# Reshaping a nanobody against a nucleotidyl transferase domain

The target was a polymerase nucleotidyl transferase domain-containing protein from the Terrabacteria group, and the binder was a 125-residue nanobody. Every structure and binding outcome here was computed from modelled complexes, and none was measured.

Target sequence: MLAVAEIADGVKEVAADYPVERIELFGSYAQNRATDNSDVDLLVEFTSLAVSLLTLSSLRRNLENRLGVSVDLVHLPLPEGSFLDVGETVMLYER

Starting nanobody: QVQLQESGGGLVQAGGSLRLSCAASGRTSSIKIMGWFRQAPGKEREFVAAITWLRGKTKYVDSVKGRFTISRDNSKNTVYLEMNSLKPEDTAVYYCGAKLSYSYSNPYRTDGWYWGQGTQVTVSS

Computed backbone of the complex, before any changes:
């Protein structure tokens, strides 16, 4: 199980190579309820509203490789009427 | 992979109640949302109710609001559907579903719904 500081360090290293505006942590890690098998749940906003599926997939994979855990990457902004229940977040990366 | 097993279906008189259960096994630590869908003969599978796993936020189709209640027990990896005031129109195969990702982007993850085998609910008039 990772510490939030370790997640932040890995996110900062990887995000520098992408057109990322910000990344926020949510889910079990953000609520201090993570276990050894928990995913890292991240919200990502890019510098452009138009981002390719390849860019999203590449970012997720590189984050997983760097952190050594499964990553659930959610592209912002959320669709209107989204059922996603984010809760409180922790800012990990800002441009 | 996650595997889902529904139980609790059956035959009930109109106005009656049933409680469905769905136990999840396998990669349960990744479960983000669980829910119930139903499929009547000759119709498409339709959303009934969903619950977010961590925070317990719920959503219902309008036709069941006030009659059905979704709940979960995280310690048992189980979701429930309490169905009250049942109507013949509620007759369907009820499927448990789970999502292991919040993303709606398919190519990055296996983030669709995983389905159980279904349990029949029949409401006689």

Residues are numbered sequentially along each chain, without an antibody numbering scheme.

The starting design engaged the target with all three CDR loops. In CDR1, Ser29 and Ser30 hydrogen-bonded to the target's Asn37 and Asp39, while Lys32 formed salt bridges with its Asp39 and Asp41. Ile33 and much of CDR2 gathered around Phe83, on a target loop, and the nanobody's Arg55 paired with Asp85 on that same loop. In CDR3, Ser101, Tyr102 and Arg109 converged on Asp72, in one of the target's strands.

Each mutant was built from and compared with the best design so far, called the reference.

## 1. R55W and T58D

These two CDR2 swaps gave a predicted loss. Arg55 had formed a salt bridge with the target's Asp85, which tryptophan cannot do, and Thr58 had only grazed its Phe83. The mutant could not be placed reliably, so neither swap could be singled out, and the starting design remained the reference.

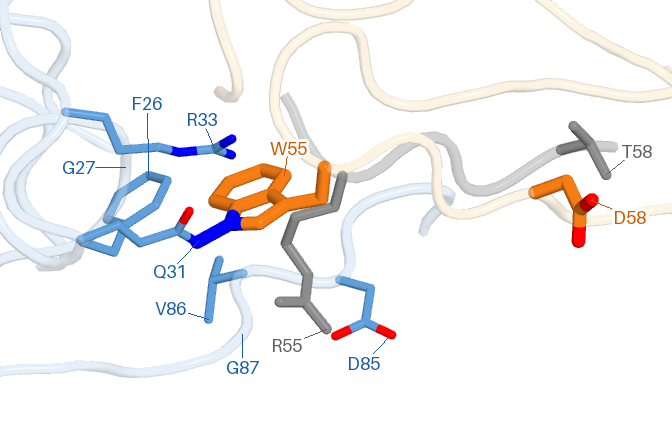
R55W and T58D near the target's Gln31, Asp85 and Val86, with old side chains in gray, new ones in orange and target residues in blue. The close-ups each come from a single predicted structure, whose polar contacts are dashed; the text follows the consensus of the predictions, so the two can differ.

## 2. A50I and R55W

With A50I accompanying R55W, predicted binding was much weaker. Ala50, in CDR2, had rested against the target's Phe83, where a branched isoleucine may have been too bulky. That was only an inference, since no dependable model emerged and the Arg55 salt bridge was removed too.

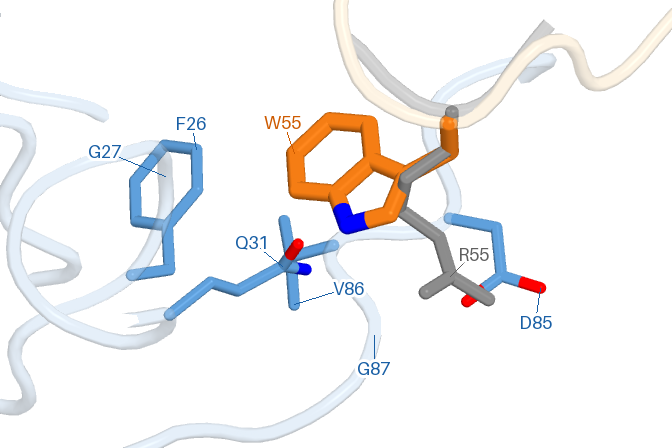
R55W with the target's Gly27, Gln31, Asp85 and Val86.

## 3. R55G and R109D

This pair was predicted to be damaging, and its binding position was uncertain. Both arginines had made salt bridges, Arg55 with the target's Asp85 and Arg109 with its Asp72. An aspartate at 109 might have suited the target's nearby Arg60, but risked repelling Asp72.

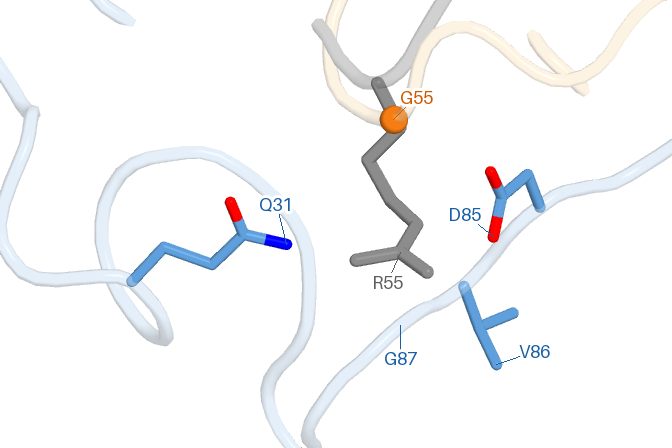
R55G beside the target's Gln31, Asp85, Val86 and Gly87.

## 4. T52L and R55W

The modelled interaction got stronger with T52L and R55W, and this mutant became the reference. Leu52 kept threonine's contact with the target's Phe83 but left Asp85. Trp55 gave up the Asp85 salt bridge and lay against the target's Gly27, Gln31, Leu84 and Val86.

CDR2 had thus traded polar contacts for a more hydrophobic fit. R55W had appeared in two weaker mutants, so its companion evidently mattered, although T52L was never tested alone.

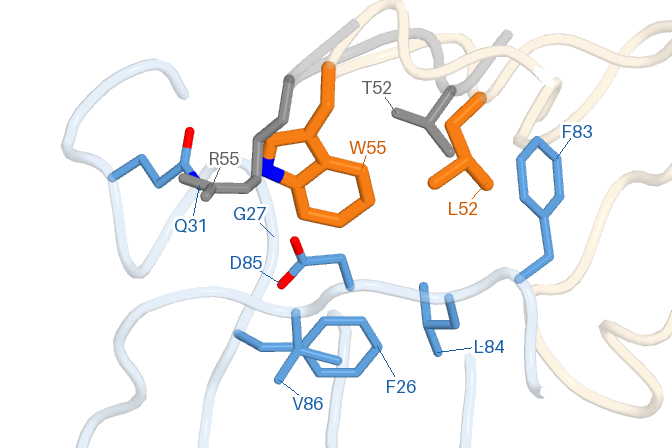
R55W and T52L among the target's Gly27, Gln31, Phe83, Leu84 and Val86.

## 5. L54F and S105G

Combining L54F in CDR2 with S105G in CDR3 weakened predicted binding. Phe54 reached the target's Gln31, but lacked Leu54's backbone hydrogen bond to Arg33, and Trp55 lost its own Gln31 contact. Gly105, having no hydroxyl, gave up a hydrogen bond to the target's Ser82. The extra packing apparently did not pay for these losses.

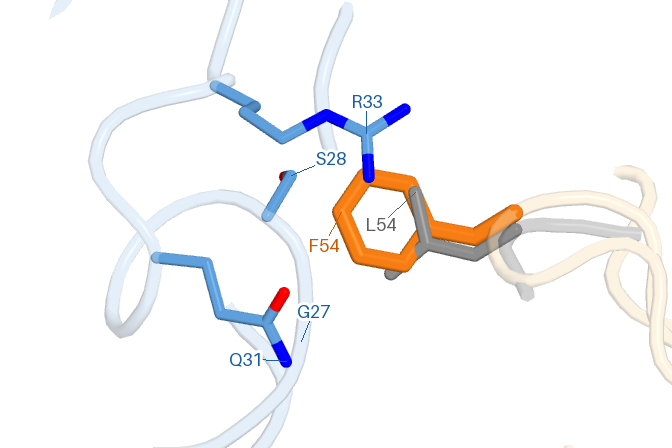
L54F with the target's Gly27, Ser28, Gln31 and Arg33.

## 6. I51R and K59R

Two new arginines in CDR2 brought a large predicted loss and no trustworthy complex. Ile51 had hardly met the target's Phe83, whereas Lys59 had leaned on it. Position 51 usually points into a nanobody's own structure, so a charge there may have disturbed the loop.

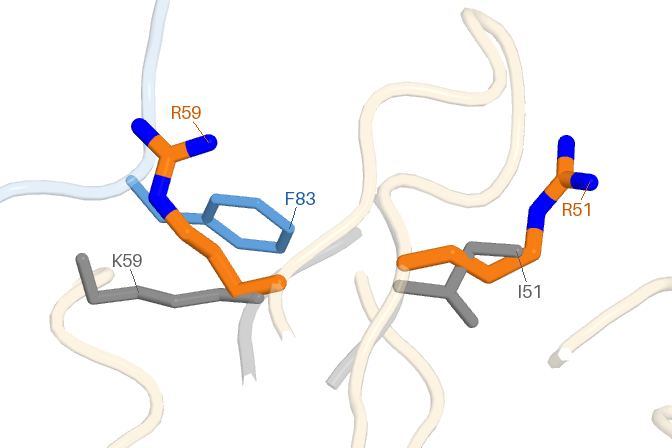
K59R and I51R shown with the target's Phe83.

## 7. L52P and S101G

These swaps were predicted to be highly damaging. Leu52 had pressed against the target's Phe83, and Ser101 had hydrogen-bonded to its Asp72. Proline restricts the backbone and glycine removes the hydroxyl, so both contacts were at risk, though the model was too uncertain to show what gave way.

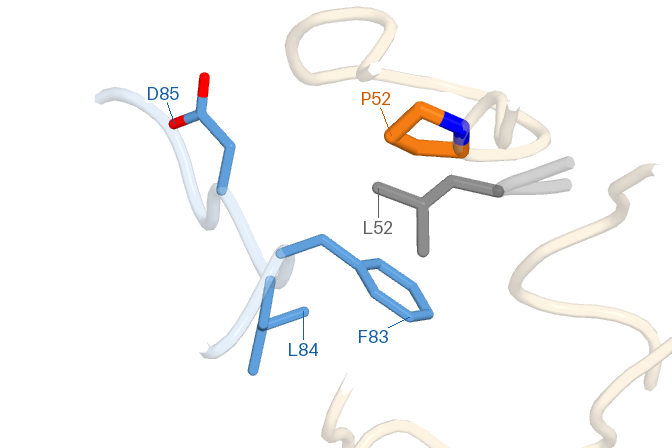
L52P next to the target's Phe83, Leu84 and Asp85.

## 8. L54F and S103E

L54F with S103E was predicted to be tolerated, scoring about level with the reference, which stayed in place. Phe54 again reached the target's Gln31 and lost the bond to Arg33. In CDR3, Glu103 exchanged serine's hydrogen bond to the target's Leu73 backbone for bonds to His75, which Tyr104 also touched. These additions may have offset the losses, including Tyr102's contact with the target's Asp41.

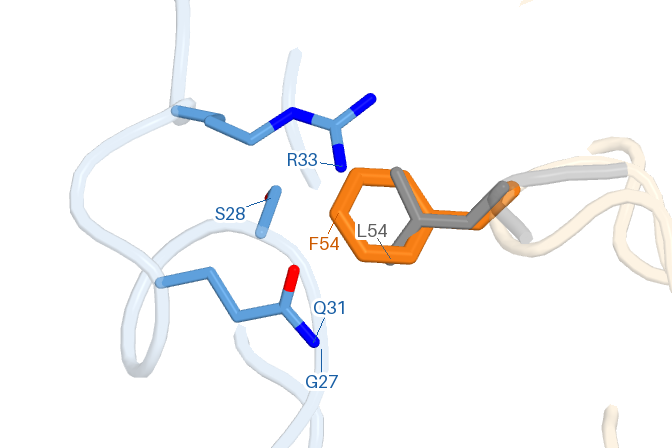
L54F alongside the target's Gly27, Ser28, Gln31 and Arg33.

## 9. K32L and S105G

Predicted binding fell sharply with K32L and S105G, leaving no reliable pose. Lys32 had bridged the target's Asp39 and Asp41 and touched Asp72, an acidic cluster that leucine is poorly equipped to face. The glycine also removed Ser105's hydrogen bond to the target's Ser82.

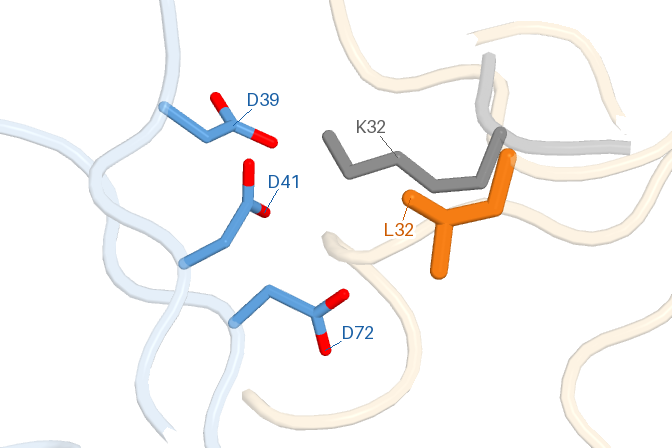
K32L, with the mutant laid onto the earlier design's pose, near the target's Asp39, Asp41 and Asp72.

## 10. S29D and S103D

Turning these serines into aspartates caused a large predicted loss. Ser29 had touched the target's Asn37, and Ser103 had bonded to its Leu73 backbone. Short acidic side chains may sit badly so close to the target's aspartates, but the complex was too poorly defined to confirm this.

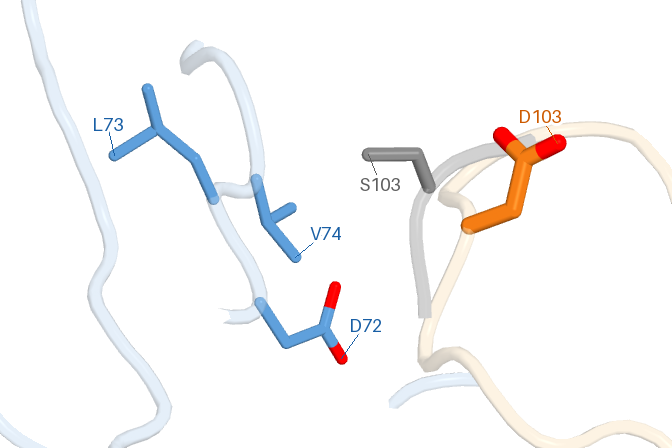
S103D by the target's Asp72, Leu73 and Val74.

## 11. S29E and S103L

Different swaps at the same positions produced a predicted gain and a new reference. Glu29 still touched the target's Asn37. Leu103 dropped the hydrogen bond to Leu73 and settled against the target's Leu56, while Trp55 lost contact with Gln31. The leucine pairing was a plausible source of the gain, though the two swaps were not separated.

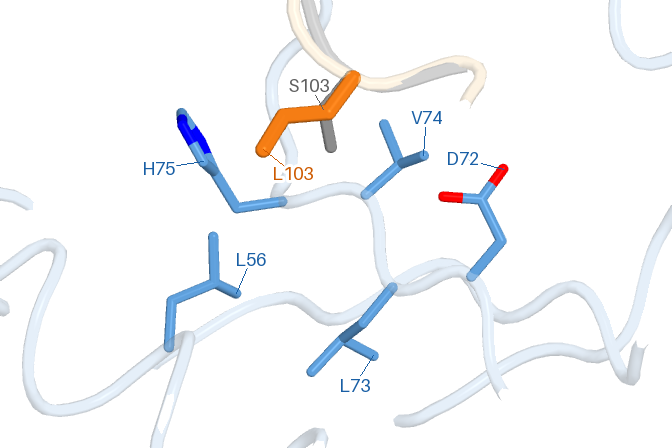
S103L with the target's Leu56, Leu73, Val74 and His75.

## 12. T58F and S101Y

The modelled interaction got much weaker with these two aromatic swaps, and no convincing pose was found. Thr58 had been marginal at the target's Phe83, but Ser101 had bonded directly to its Asp72. Tyrosine carries its hydroxyl much farther out, and may not have fitted serine's place.

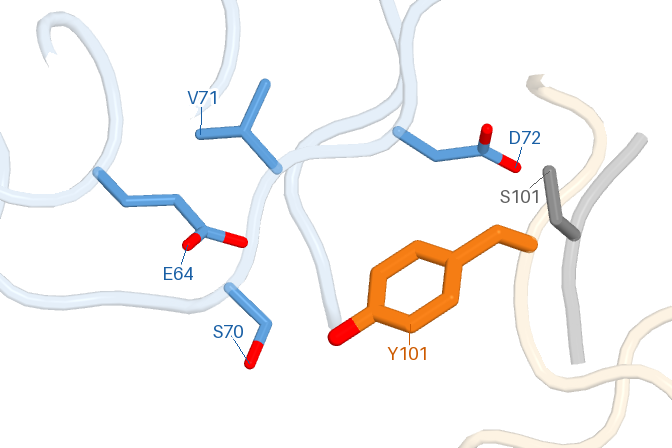
S101Y near the target's Glu64, Ser70, Val71 and Asp72.

## 13. K59Y and L103Y

This pair of tyrosines was predicted to be very damaging. Lys59 had lain against the target's Phe83 and Leu103 against its Leu56. Rigid rings may have fitted less easily than those flexible chains, but without a dependable model the cause stayed open.

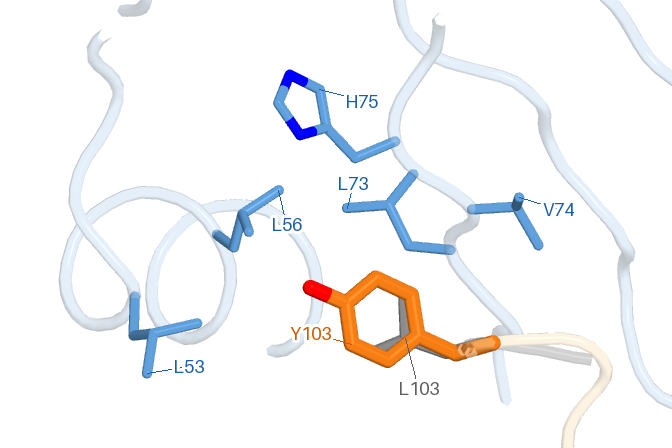
L103Y with the target's Leu53, Leu56, Val74 and His75.

## 14. L54F and S105K

Predicted binding was far weaker for L54F with S105K, and the mutant could not be positioned with confidence. Leu54 had bonded to the target's Arg33, while Ser105 had only brushed its Ser82, Phe83 and Leu84. Since L54F had been tolerated in mutant 8, suspicion leaned toward the long, charged lysine beside that partly hydrophobic loop.

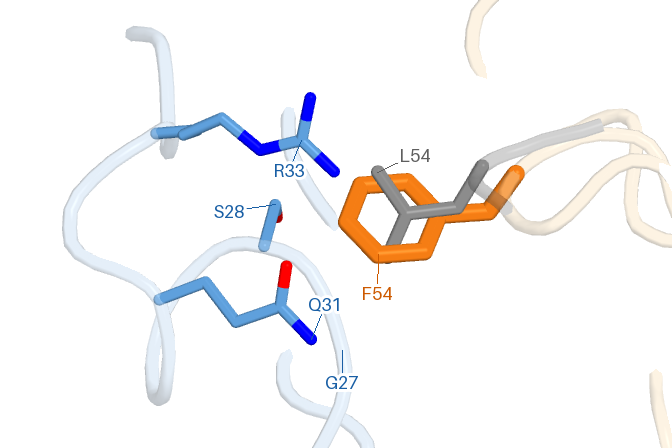
L54F facing the target's Gly27, Ser28, Gln31 and Arg33.

## 15. E29S and K99A

E29S and K99A delivered a large predicted gain, and both were carried forward. The restored Ser29 hydrogen-bonded to the backbone of the target's Asn37. Position 99, in CDR3, made no steady target contact as either lysine or alanine.

Elsewhere, Ser105 and Asn106 gained hydrogen bonds to the backbone of the target's Phe83 and Glu80, respectively, and Leu52 reached its Leu84. Trimming Lys99 may have let CDR3 settle, but the contacts did not establish that.

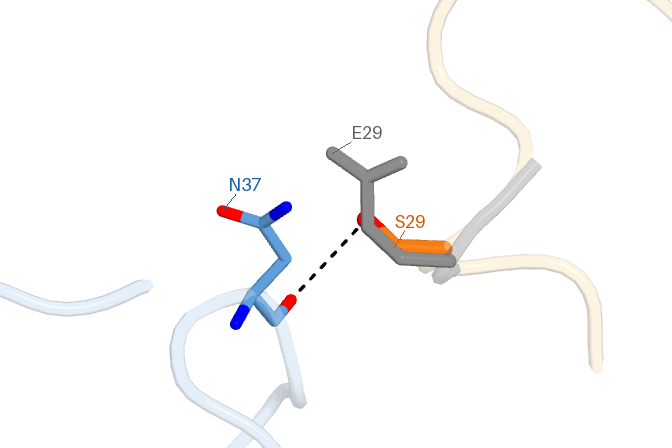
E29S beside the target's Asn37.

## 16. L54V and S105N

A large predicted loss followed L54V and S105N. Asn105 kept serine's bonds to the target's Ser82 and Phe83 and added contact with Leu84. The shorter Val54, however, lost all of leucine's steady contacts with the target's Gly27, Ser28 and Arg33. In CDR1, Ser30 lost its bond to Asp39 and Ser29 its packing on Asn37. These losses seemed to outweigh the additions, which included a salt bridge from Lys32 to the target's Asp72.

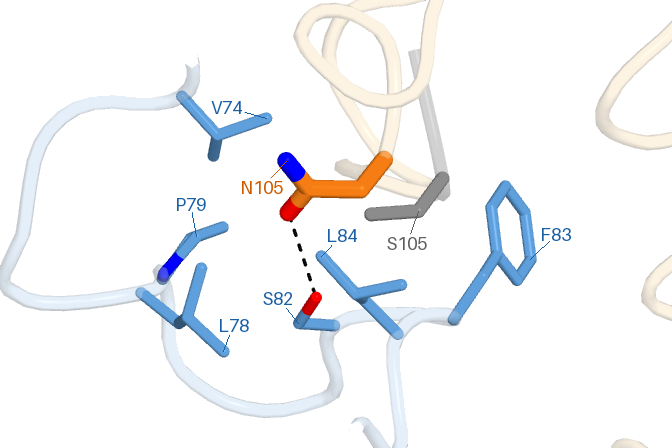
S105N with the target's Pro79, Ser82, Phe83 and Leu84.

## 17. Y102K and N106Y

These CDR3 swaps made the modelled interaction much weaker and its geometry uncertain. Tyr102 had spanned the target's Phe26, Asp41 and Leu84, with a backbone bond to Asp72. Lysine might suit the acids, but could hardly replace the ring's packing. Tyrosine at 106 also endangered asparagine's bond to the target's Glu80 backbone.

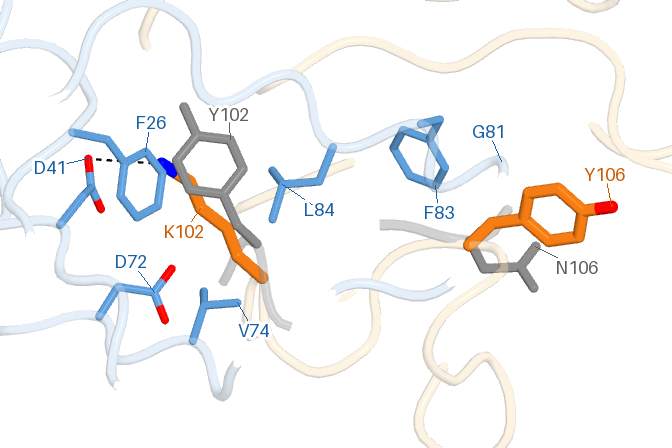
Y102K and N106Y among the target's Phe26, Asp41, Asp72, Gly81 and Leu84.

## 18. I33F and L103K

I33F with L103K was predicted to be advantageous and became the reference. In CDR1, Phe33 extended isoleucine's contact with the target's Phe83 to include Leu84. Lys103 gave up leucine's packing on the target's Leu56 and only skimmed Val74, while Trp55 and Pro107 also shed contacts.

The larger ring at 33 offered the likelier explanation, though it was not isolated. Hydrophobic packing at 103 evidently was not essential.

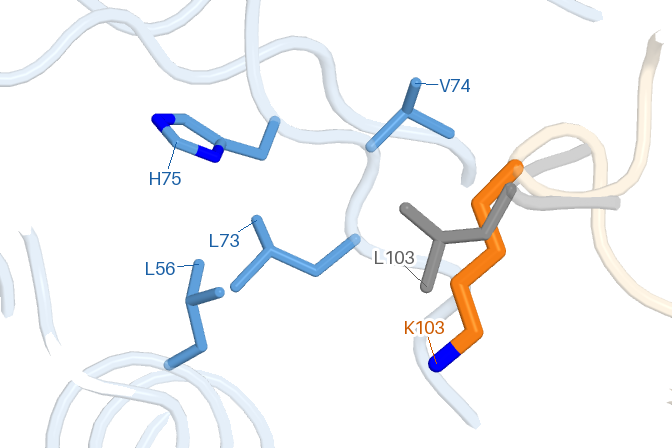
L103K near the target's Leu56, Leu73, Val74 and His75.

## 19. K32M and L52V

Predicted binding dropped steeply with K32M and L52V, and no reliable complex emerged. Methionine has roughly lysine's reach but cannot form its salt bridges with the target's Asp39 and Asp41. Valine also shortened the side chain resting on the target's Phe83. Either swap could have contributed, and neither was kept.

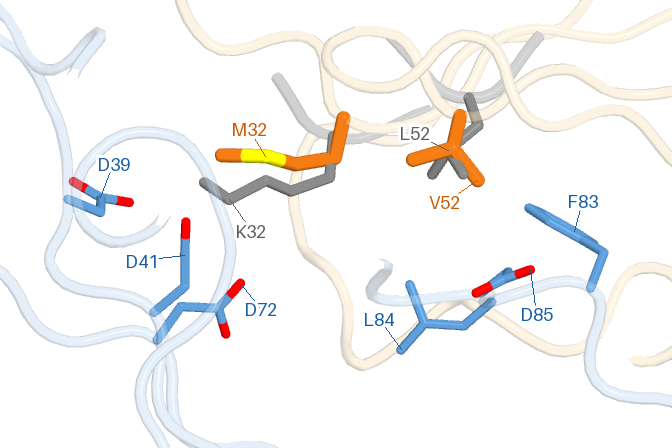
K32M and L52V with the target's Asp39, Asp41, Asp72 and Phe83.

## The best design and what the target wants

Mutant 18 was the best overall, with much stronger predicted binding than the start and a confidently modelled interface. It carried I33F, T52L, R55W, K99A and S103K.

Final nanobody: QVQLQESGGGLVQAGGSLRLSCAASGRTSSIKFMGWFRQAPGKEREFVAAILWLWGKTKYVDSVKGRFTISRDNSKNTVYLEMNSLKPEDTAVYYCGAALSYKYSNPYRTDGWYWGQGTQVTVSS

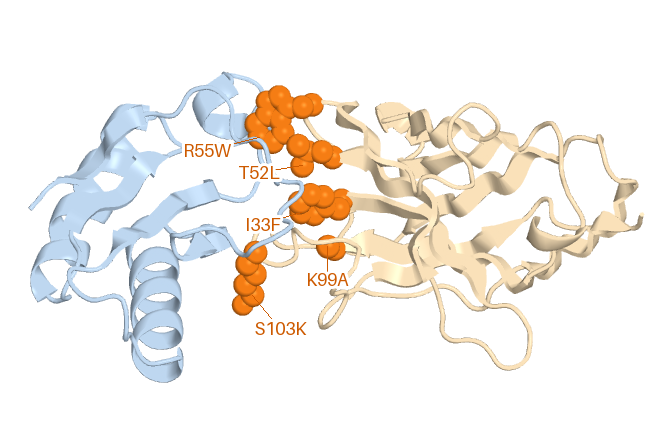
The whole final complex, with the target in pale blue, the nanobody in pale orange and side chains that differ from the start as orange spheres.

Because the swaps came in pairs, these preferences remained inferences. The predictions favored hydrophobic cover for the target's Phe83 and Leu84, supplied by the nanobody's Phe33, Leu52 and Tyr102. Beside them, Leu54 sat against the target's Gly27, Ser28 and Arg33, and Trp55 against Gly27 and Val86.

At the target's acidic cluster, they favored a positive charge at nanobody position 32, with small hydrogen-bonding serines at 29, 30 and 101. Ser105 and Asn106 held the target loop from Glu80 to Phe83. Alanine at 99 belonged to the favored design despite making no steady contact, and position 103 accepted leucine, lysine or glutamate in the right company.

The predictions weighed against mutants that neutralized Lys32, replaced Ser101 or Tyr102, shortened Leu52 or Leu54, or changed Ser105. Extra bulk at 50, 58 or 59 also appeared only in weaker designs. Overall, they favored a binder that wraps the Phe83 loop in well-fitted hydrophobic side chains while meeting the aspartates with a lysine and small hydroxyl groups.